# Nanobody replacements against a bacterial polyketide cyclase/dehydrase

Target, a bacterial polyketide cyclase/dehydrase: MTKVSVSASMPVRPDQAWATASDLSRFGEWLALHEGWRGDVPSEIKTGTVLTSVISVKGLRNRITWSVTSYDPPNGMTLSGEGKAGVKALLELKLRPDGDGAKGELDVEFTGPGMFGPISAAVGRTLKGDLHKSLEKLAQLVD

Starting nanobody (numbered sequentially along the chain): QVQLVESGGGLVQPGRSLRLSCAASGYTGPIWLMAWYRQAPGKQRELVASILTEGITDYADSVKGRFTISRDNGKNTVYLQMNSLKPEDTAVYYCNVQFQGYWGQGTQVTVSS

Predicted starting complex, target first:
């Protein structure tokens, strides 16, 4: 299992940050693991929405079919996914008020056959770096 | 367009060794992870060993201490040294890159008296 959590300050309040962070068409501008969507991308998100994307961590690519399991604007959303070769994924974005701005959290988890200790740890370190950069880009986009 | 060609399998007696190799071609970017899988008759394909560019490795418990994975980064080639072979190691062996859904024809390993 690979599980990573990162956080960063956002220069705007949660509702303003949410407008960008929840825009599926803009994931490619900031979310490093997001390579692209496949198939139709709906204009609205709600619990039960199904999406397909390709994700990549240092060239380890997988096509994930996501289900939105929680959708709570402007506070957060959770996507639960299944990919090829028994990979399961969880992605959670949270925003909370923090002074005049917000605190963003991004939690990502991967599980599946073949995620052994040293390999899983190396993937986790790479993913953590990628997610930290992703939140920095999001903070810039919302500013 | 990506091709995976496994070789080095054969029929051997228990306790003997084999060395498998696999060349990956048609891959234009760097390959961070390379792996060996096997599929025995009536069983699902299982991961045997994996290796990163940096030389970090993992093994299935059933092969630890007997099998060694290695790679030549310049040739995009992965190897599996299989020592102390057992009848339970009988399977078709497949290489894989980046955990993709690409598979070659594999190479048969049969361990039998």
């Amino acid at each position: 299992m690979t599980k990573v959590s990162v956080s960063a300050s956002m220069p705007v309040r949660p509702d303003q940050a949410w407008a960008t962070a929840s825009d599926l068409s803009r994931f490619g501008e900031w979310l490093a693991l997001h390579e692209g969507w496949r198939g139709d991308v709906p204009s609205e998100i709600k619990t039960g929405t199904v999406l397909t994307s390709v994700i990549s961590v240092k060239g380890l690519r997988n096509r994930i079919t996501w289900s939105v399991t929680s959708y709570d604007p402007p506070n957060g959303m959770t996507l639960s996914g299944e990919g090829k070769a028994g990979v399961k994924a969880l992605l959670e974005l949270k925003l909370r008020p923090d002074g005049d701005g917000a605190k963003g959290e991004l939690d990502v988890e991967f599980t599946g056959p073949g995620m052994f200790g040293p390999i899983s740890a190396a993937v986790g370190r790479t993913l953590k770096g990628d997610l930290h950069k992703s939140l920095e880009k999001l903070a810039q986009l919302v500013d | 367009q990506v091709q995976l060609v496994e070789s080095g399998g054969g029929l051997v007696q228990p306790g003997r060794s084999l060395r498998l190799s696999c060349a990956a071609s048609g891959y234009t970017g760097p390959i961070w992870l390379m792996a060996w899988y096997r599929q025995a008759p009536g069983k699902q394909r299982e991961l045997v060993a994996s290796i990163l560019t940096e030389g970090i490795t993992d093994y299935a418990d059933s092969v630890k201490g007997r099998f060694t994975i290695s790679r030549d980064n310049g040739k995009n080639t992965v190897y599996l040294q299989m020592n102390s072979l057992k009848p339970e190691d009988t399977a078709v062996y497949y290489c894989n890159v980046q955990f993709q859904g690409y598979w070659g024809q594999g190479t048969q390993v049969t361990v039998s008296s």

All structures and binding outcomes described here were computed, and none was measured.

## Design 1: L52Y

In the starting nanobody, the first lead, CDR2 residue L52 rested against I119 in a target helix. With L52Y, computed binding went down sharply. No reliable pose emerged, possibly because tyrosine was too bulky for the site.

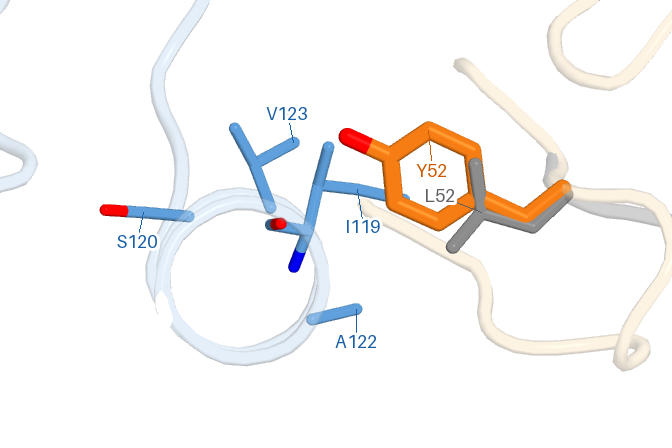
L52Y, overlaid on the lead's pose near target I119, A122 and V123, with the old side chain gray, the new one orange and target residues blue. Each close-up shows one of several predicted models, with close polar atoms joined by dashes; some don't hold up in repeat predictions, and the text doesn't count them.

## Design 2: L52E/D58H

This pair changed L52 and CDR2 residue D58, which lay against target F116, P118 and I119. It was predicted to be very damaging. The complex could not be modelled with confidence. Burying glutamate against isoleucine would be costly, but the histidine may also have contributed.

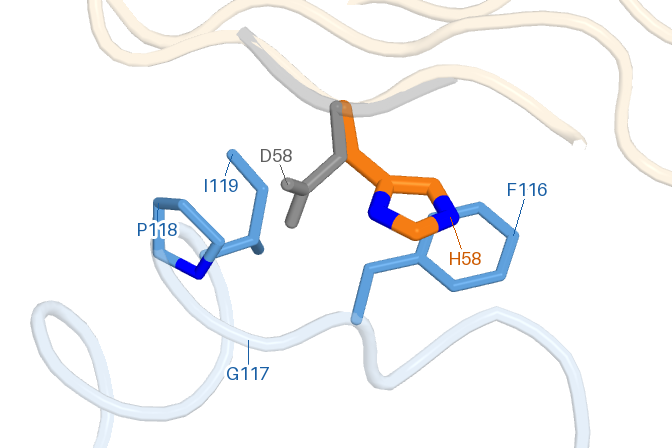
D58H, overlaid on the lead's pose beside target F116, G117, P118 and I119.

## Design 3: F99Y

CDR3 residue F99, which only grazed target G114 and M115, became tyrosine. The design was predicted to bind much more weakly. Y99 met target L60, V87, P113 and M115 and hydrogen-bonded to the P113 backbone, so the contacts did not explain the loss.

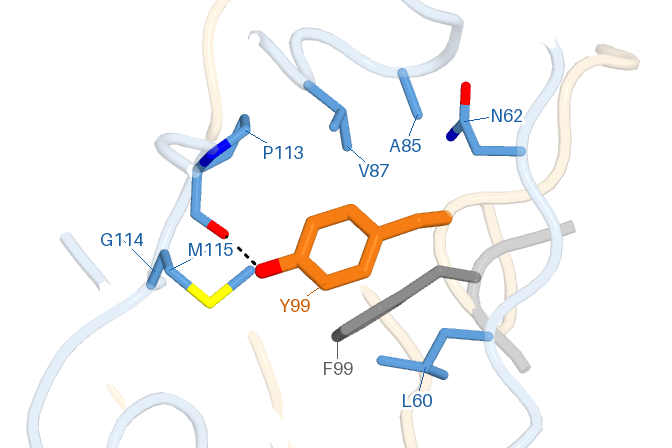
F99Y among target L60, V87, P113 and M115.

## Design 4: S50G

S50G removed a CDR2 side chain that had brushed target I119. The predicted effect was positive, and this became the current lead. G50 made only slight contact with target F116 and I119, but binder L33 now packed against L60 and I119, and binder D58 bonded to the G117 backbone. Although binder Q98 lost its bond to target G59, the extra room may have let the surfaces settle together.

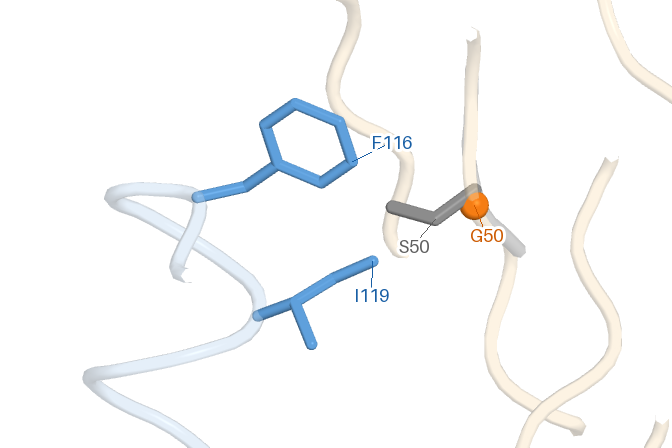
S50G near target F116 and I119.

## Design 5: D58N

Binder D58, touching target F116, P118 and I119 and bonded to G117, was changed to its amide counterpart. The design was predicted to bind more tightly and became the current lead. N58 hydrogen-bonded to the backbone of target G114 and F116 while packing against F116 and I119. Unlike aspartate, asparagine can donate hydrogen bonds and carries no charge, which probably suited this nonpolar loop.

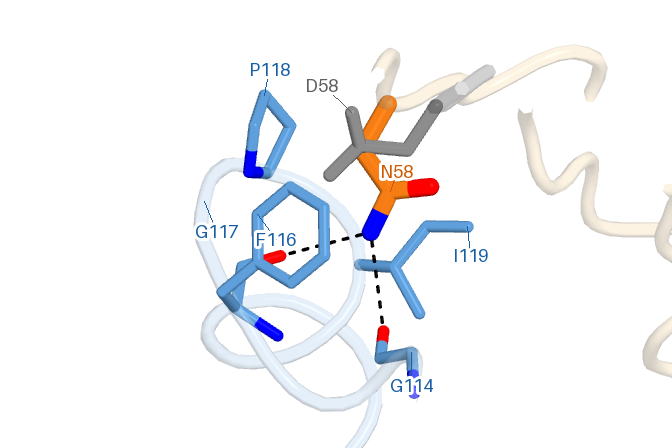
D58N beside target G114, F116 and I119.

## Design 6: E54S

CDR2 residue E54 formed a salt bridge with target K58. Replacing it with serine was predicted to be harmful. S54 had no lasting target contact, presumably being too short to reach the lysine and lacking the charge to attract it.

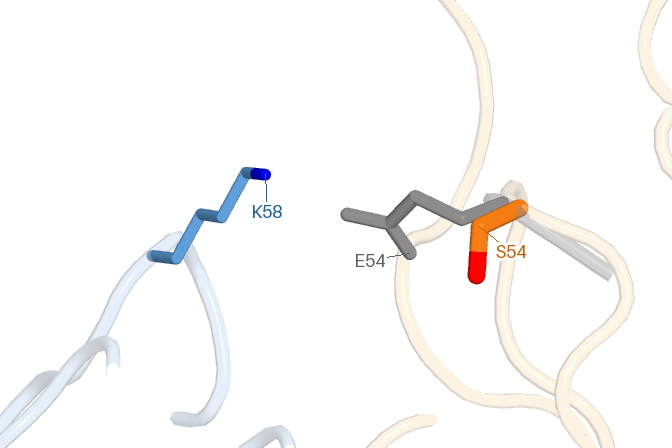
E54S near target K58.

## Design 7: L52F

Phenylalanine replaced the binder leucine that sat against target I119. Computed binding fell steeply relative to the current lead. F52 reached target L60, I119, A122 and V123, but the salt bridge from binder E54 disappeared, as did contacts of binder W32 and F99. The site seemed to need leucine's size and shape as well as its hydrophobicity.

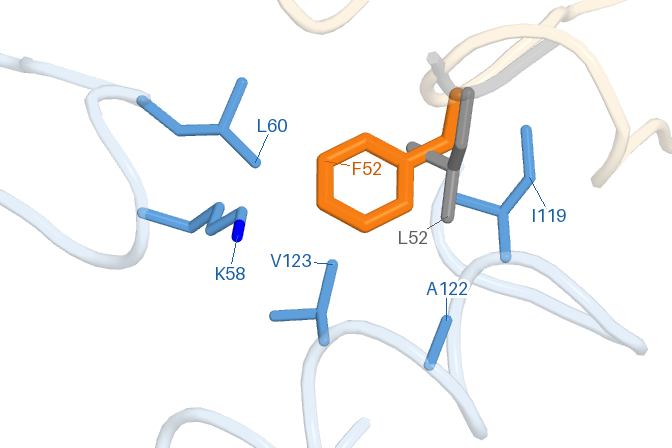
L52F among target L60, I119, A122 and V123.

## Design 8: W32F/F99L

CDR1 residue W32 covered target V57, K58, L60, V123 and T126, while binder F99 now lay against V87, F110, G112, P113 and M115. Shrinking both was predicted to be damaging. F32 retained K58, L60 and V123, L99 made only glancing contacts, and the E54 salt bridge was lost. Looser packing at position 99 was one possible cause, though neither replacement was tested alone.

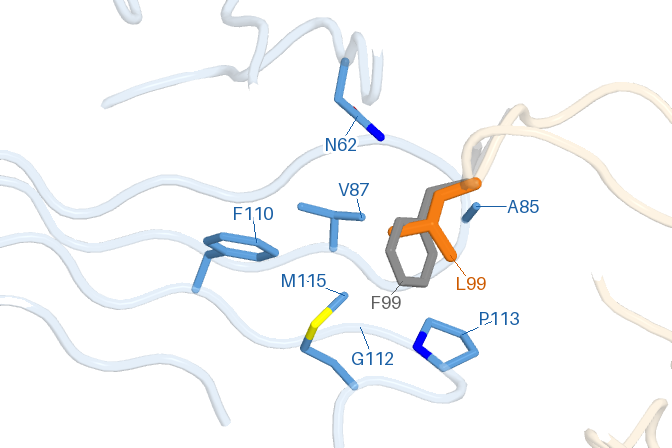
F99L near target V87, F110, P113 and M115.

## Design 9: W32E/G101D

Acidic residues replaced W32, with its broad contact around target K58 and L60, and CDR3 residue G101, which had no steady partner. The pair was predicted to be advantageous and became the current lead. E32 formed a salt bridge with target K58 and still touched L60. D101 lay against target K84 and hydrogen-bonded to the A85 backbone. Placing acids beside lysines plausibly outweighed the packing lost at binder positions 32, 33 and 98, but the credit could not be divided.

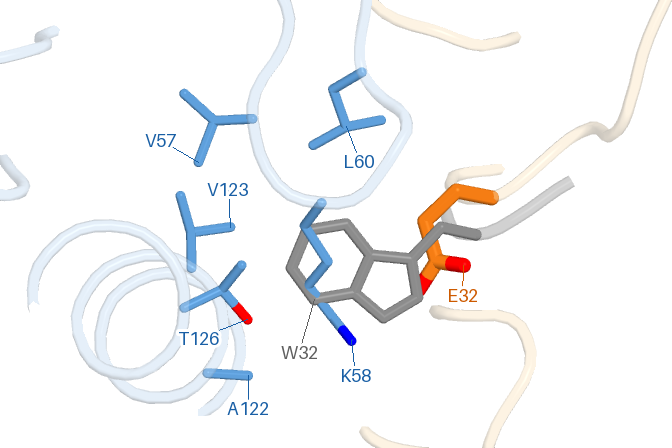
W32E near target V57, K58, L60 and V123.

## Design 10: L52H/N58R

This design altered binder L52, next to target I119, and binder N58, bonded to the G114 and F116 backbone. The predicted effect was strongly negative. No trustworthy pose was obtained. Histidine may have fitted poorly against I119, or arginine may have been too long and charged for the loop.

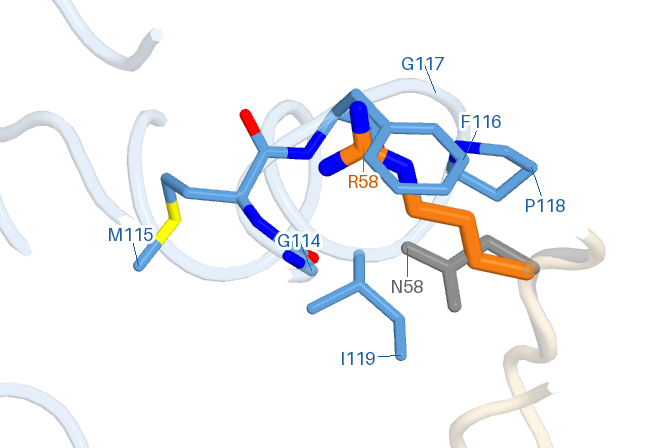
N58R, overlaid on the lead's pose beside target G114, F116 and I119.

## Design 11: L33R/D101Y

CDR1 residue L33 lightly touched target L60 and I119, and binder D101 engaged K84 and A85. With arginine and tyrosine in their places, computed binding went down. R33 made only faint contacts, and Y101 stayed against K84 without the A85 bond. Losing that bond or bringing a charge near hydrophobic residues could have been responsible.

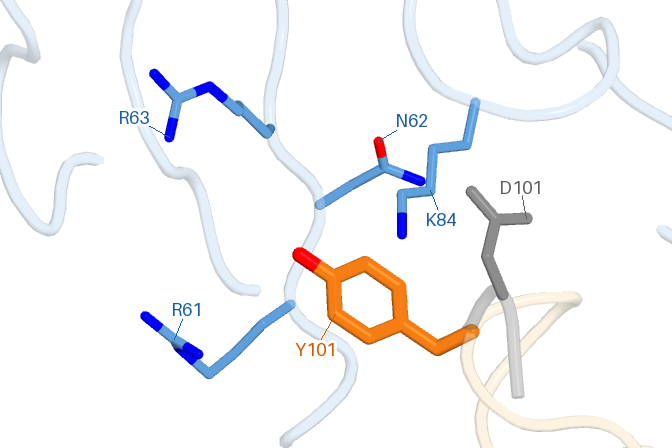
D101Y near target R61, N62, R63 and K84, with the old binder overlaid on the new pose.

## Design 12: E32Y/F99W

Binder E32 was paired with target K58, while binder F99 touched V87 and M115 and made a backbone hydrogen bond to N62. The double replacement was predicted to bind more weakly than the current lead. W99 added target F110, G112 and a bond to P113, but the N62 bond, the D101 bond to A85 and both salt bridges to K58 vanished. The added packing apparently did not repay these polar losses.

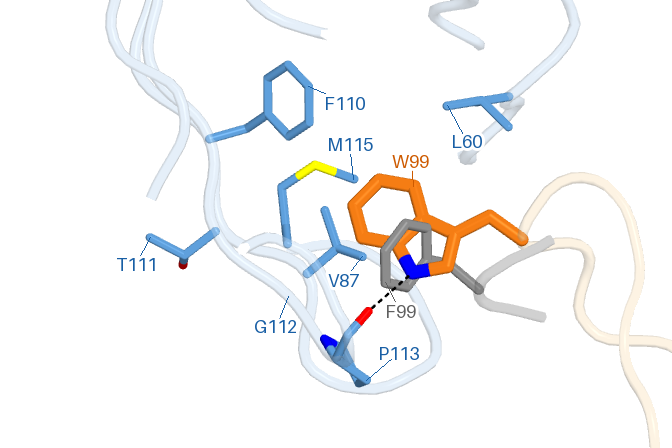
F99W among target V87, F110, G112, P113 and M115.

## Design 13: Y59N

CDR2 residue Y59 had only marginal contact with target F116. Its replacement by asparagine was predicted to be harmless, with no clear gain, so the current lead was kept. N59 was equally peripheral, which probably explained the tolerance, although binder D101 no longer packed against target K84.

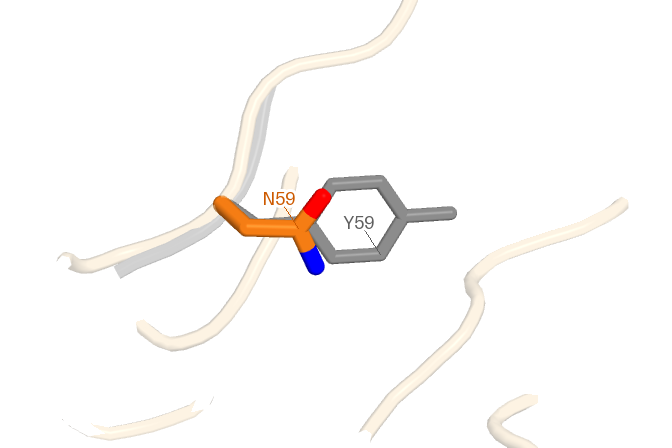
Y59N, with no target residue close enough to be drawn.

## Design 14: N58W/F99W

Tryptophan replaced both binder N58, bonded to target G114 and F116, and binder F99, in contact with N62, V87 and M115. Computed binding dropped greatly. W58 still touched F116 and I119 but lost the hydrogen bonds, and framework residue L47 parted from G114 and F116. W99 bonded to P113 instead of N62. The larger rings may have displaced the target loop.

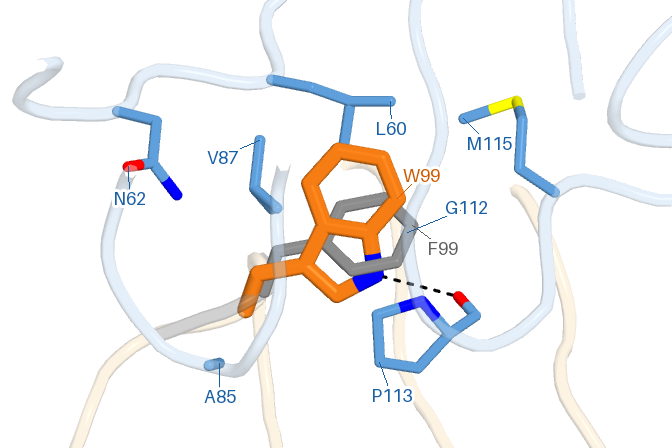
F99W near target L60, N62, V87, P113 and M115.

## Design 15: N58D

Binder N58, with its bonds to target G114 and F116, was returned to aspartate. This was predicted to be highly damaging. D58 bonded to the target I119 backbone instead, binder L47 lost G114, and binder D101 lost its A85 bond. Together with design 5, this suggested that the loop preferred a neutral amide.

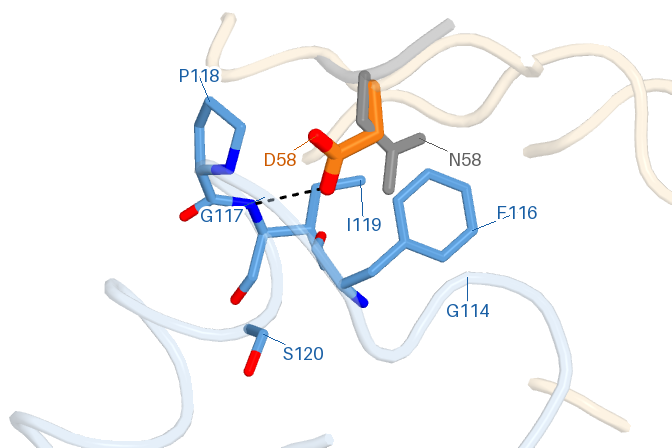
N58D beside target G114, F116, G117, P118 and I119.

## Design 16: F99V/D101Y

Two CDR3 residues changed: F99, which engaged target N62, V87 and M115, and D101, which engaged K84 and A85. The predicted effect was negative. V99 scarcely reached N62 and V87, while Y101 shifted to target R61 and N62 and bonded to the R63 backbone. Either the missing phenyl ring or the missing acid could have accounted for the decline.

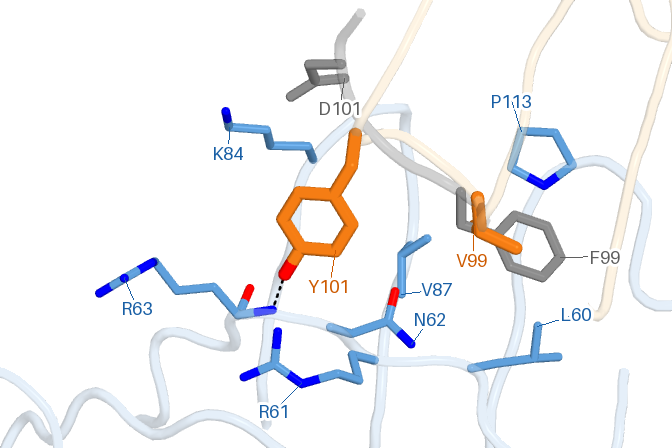
F99V and D101Y near target R61, N62, R63, K84 and V87.

## Design 17: L33Y/Q98D

Binder L33 skimmed target L60 and I119, and CDR3 residue Q98 hydrogen-bonded to the G59 backbone. The two replacements together were predicted to be helpful and were carried forward. Y33 packed against target I119, D98 traded the G59 bond for contact with L60, and binder F99 also reached L60. Fuller coverage of these hydrophobic residues was a likely reason, but neither replacement was isolated.

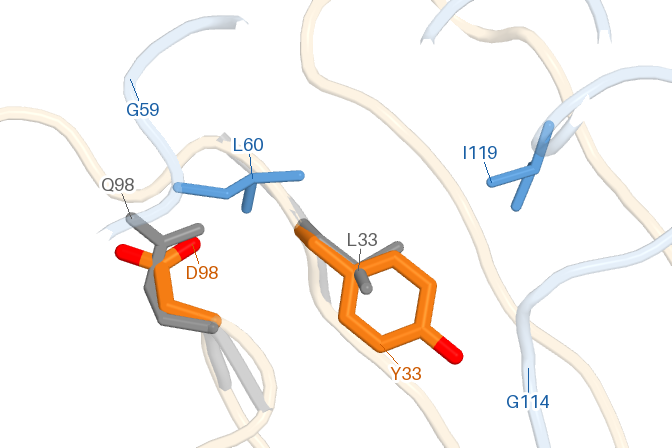
L33Y and Q98D near target G59, L60, G114 and I119.

## The final design

Design 17, carrying W32E/L33Y/S50G/D58N/Q98D/G101D, was the best overall. It was predicted to bind far more tightly than the starting nanobody, and its interface was modelled with confidence.

Final sequence: QVQLVESGGGLVQPGRSLRLSCAASGYTGPIEYMAWYRQAPGKQRELVAGILTEGITNYADSVKGRFTISRDNGKNTVYLQMNSLKPEDTAVYYCNVDFQDYWGQGTQVTVSS

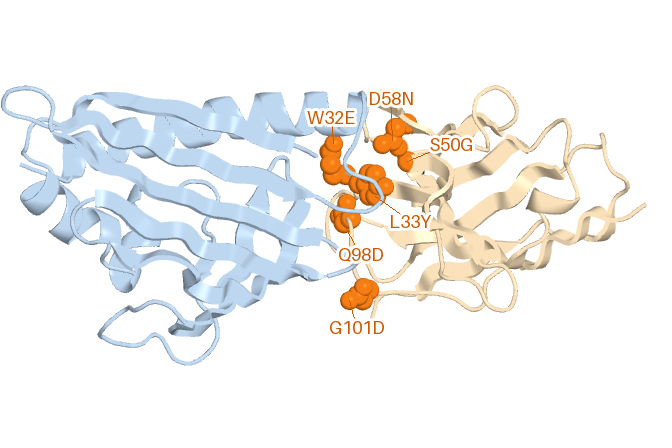
The final complex, with the target pale blue, the binder pale orange and side chains that differ from the start shown as orange spheres.

## What the predictions favored

The models favored a binder that covered the target's hydrophobic surface and met the nearby lysines with acids. Target I119 was contacted by binder Y33, L52, I56 and N58, and the P113–F116 loop by framework Y37 and L47. Leucine was preferred at binder position 52, with a neutral amide at 58 to bond to the loop backbone and glycine rather than serine at 50. In CDR3, phenylalanine at 99 spanned target L60, V87 and M115.

Binder E32 and E54 paired with target K58, and binder D101 sat beside K84 while bonding to A85. Support for E32, Y33, D98 and D101 came only from paired replacements, whereas position 59 tolerated asparagine.

The predictions argued against aromatic residues at 52, aspartate at 58, tyrosine at 99 and loss of the acid at 54. Charged residues at 52, bulky ones at 58, other substitutes at 99 and tyrosine at 101 also fared poorly, though only in combinations. Additional contacts did not ensure tighter predicted binding, particularly when existing salt bridges or backbone hydrogen bonds were lost.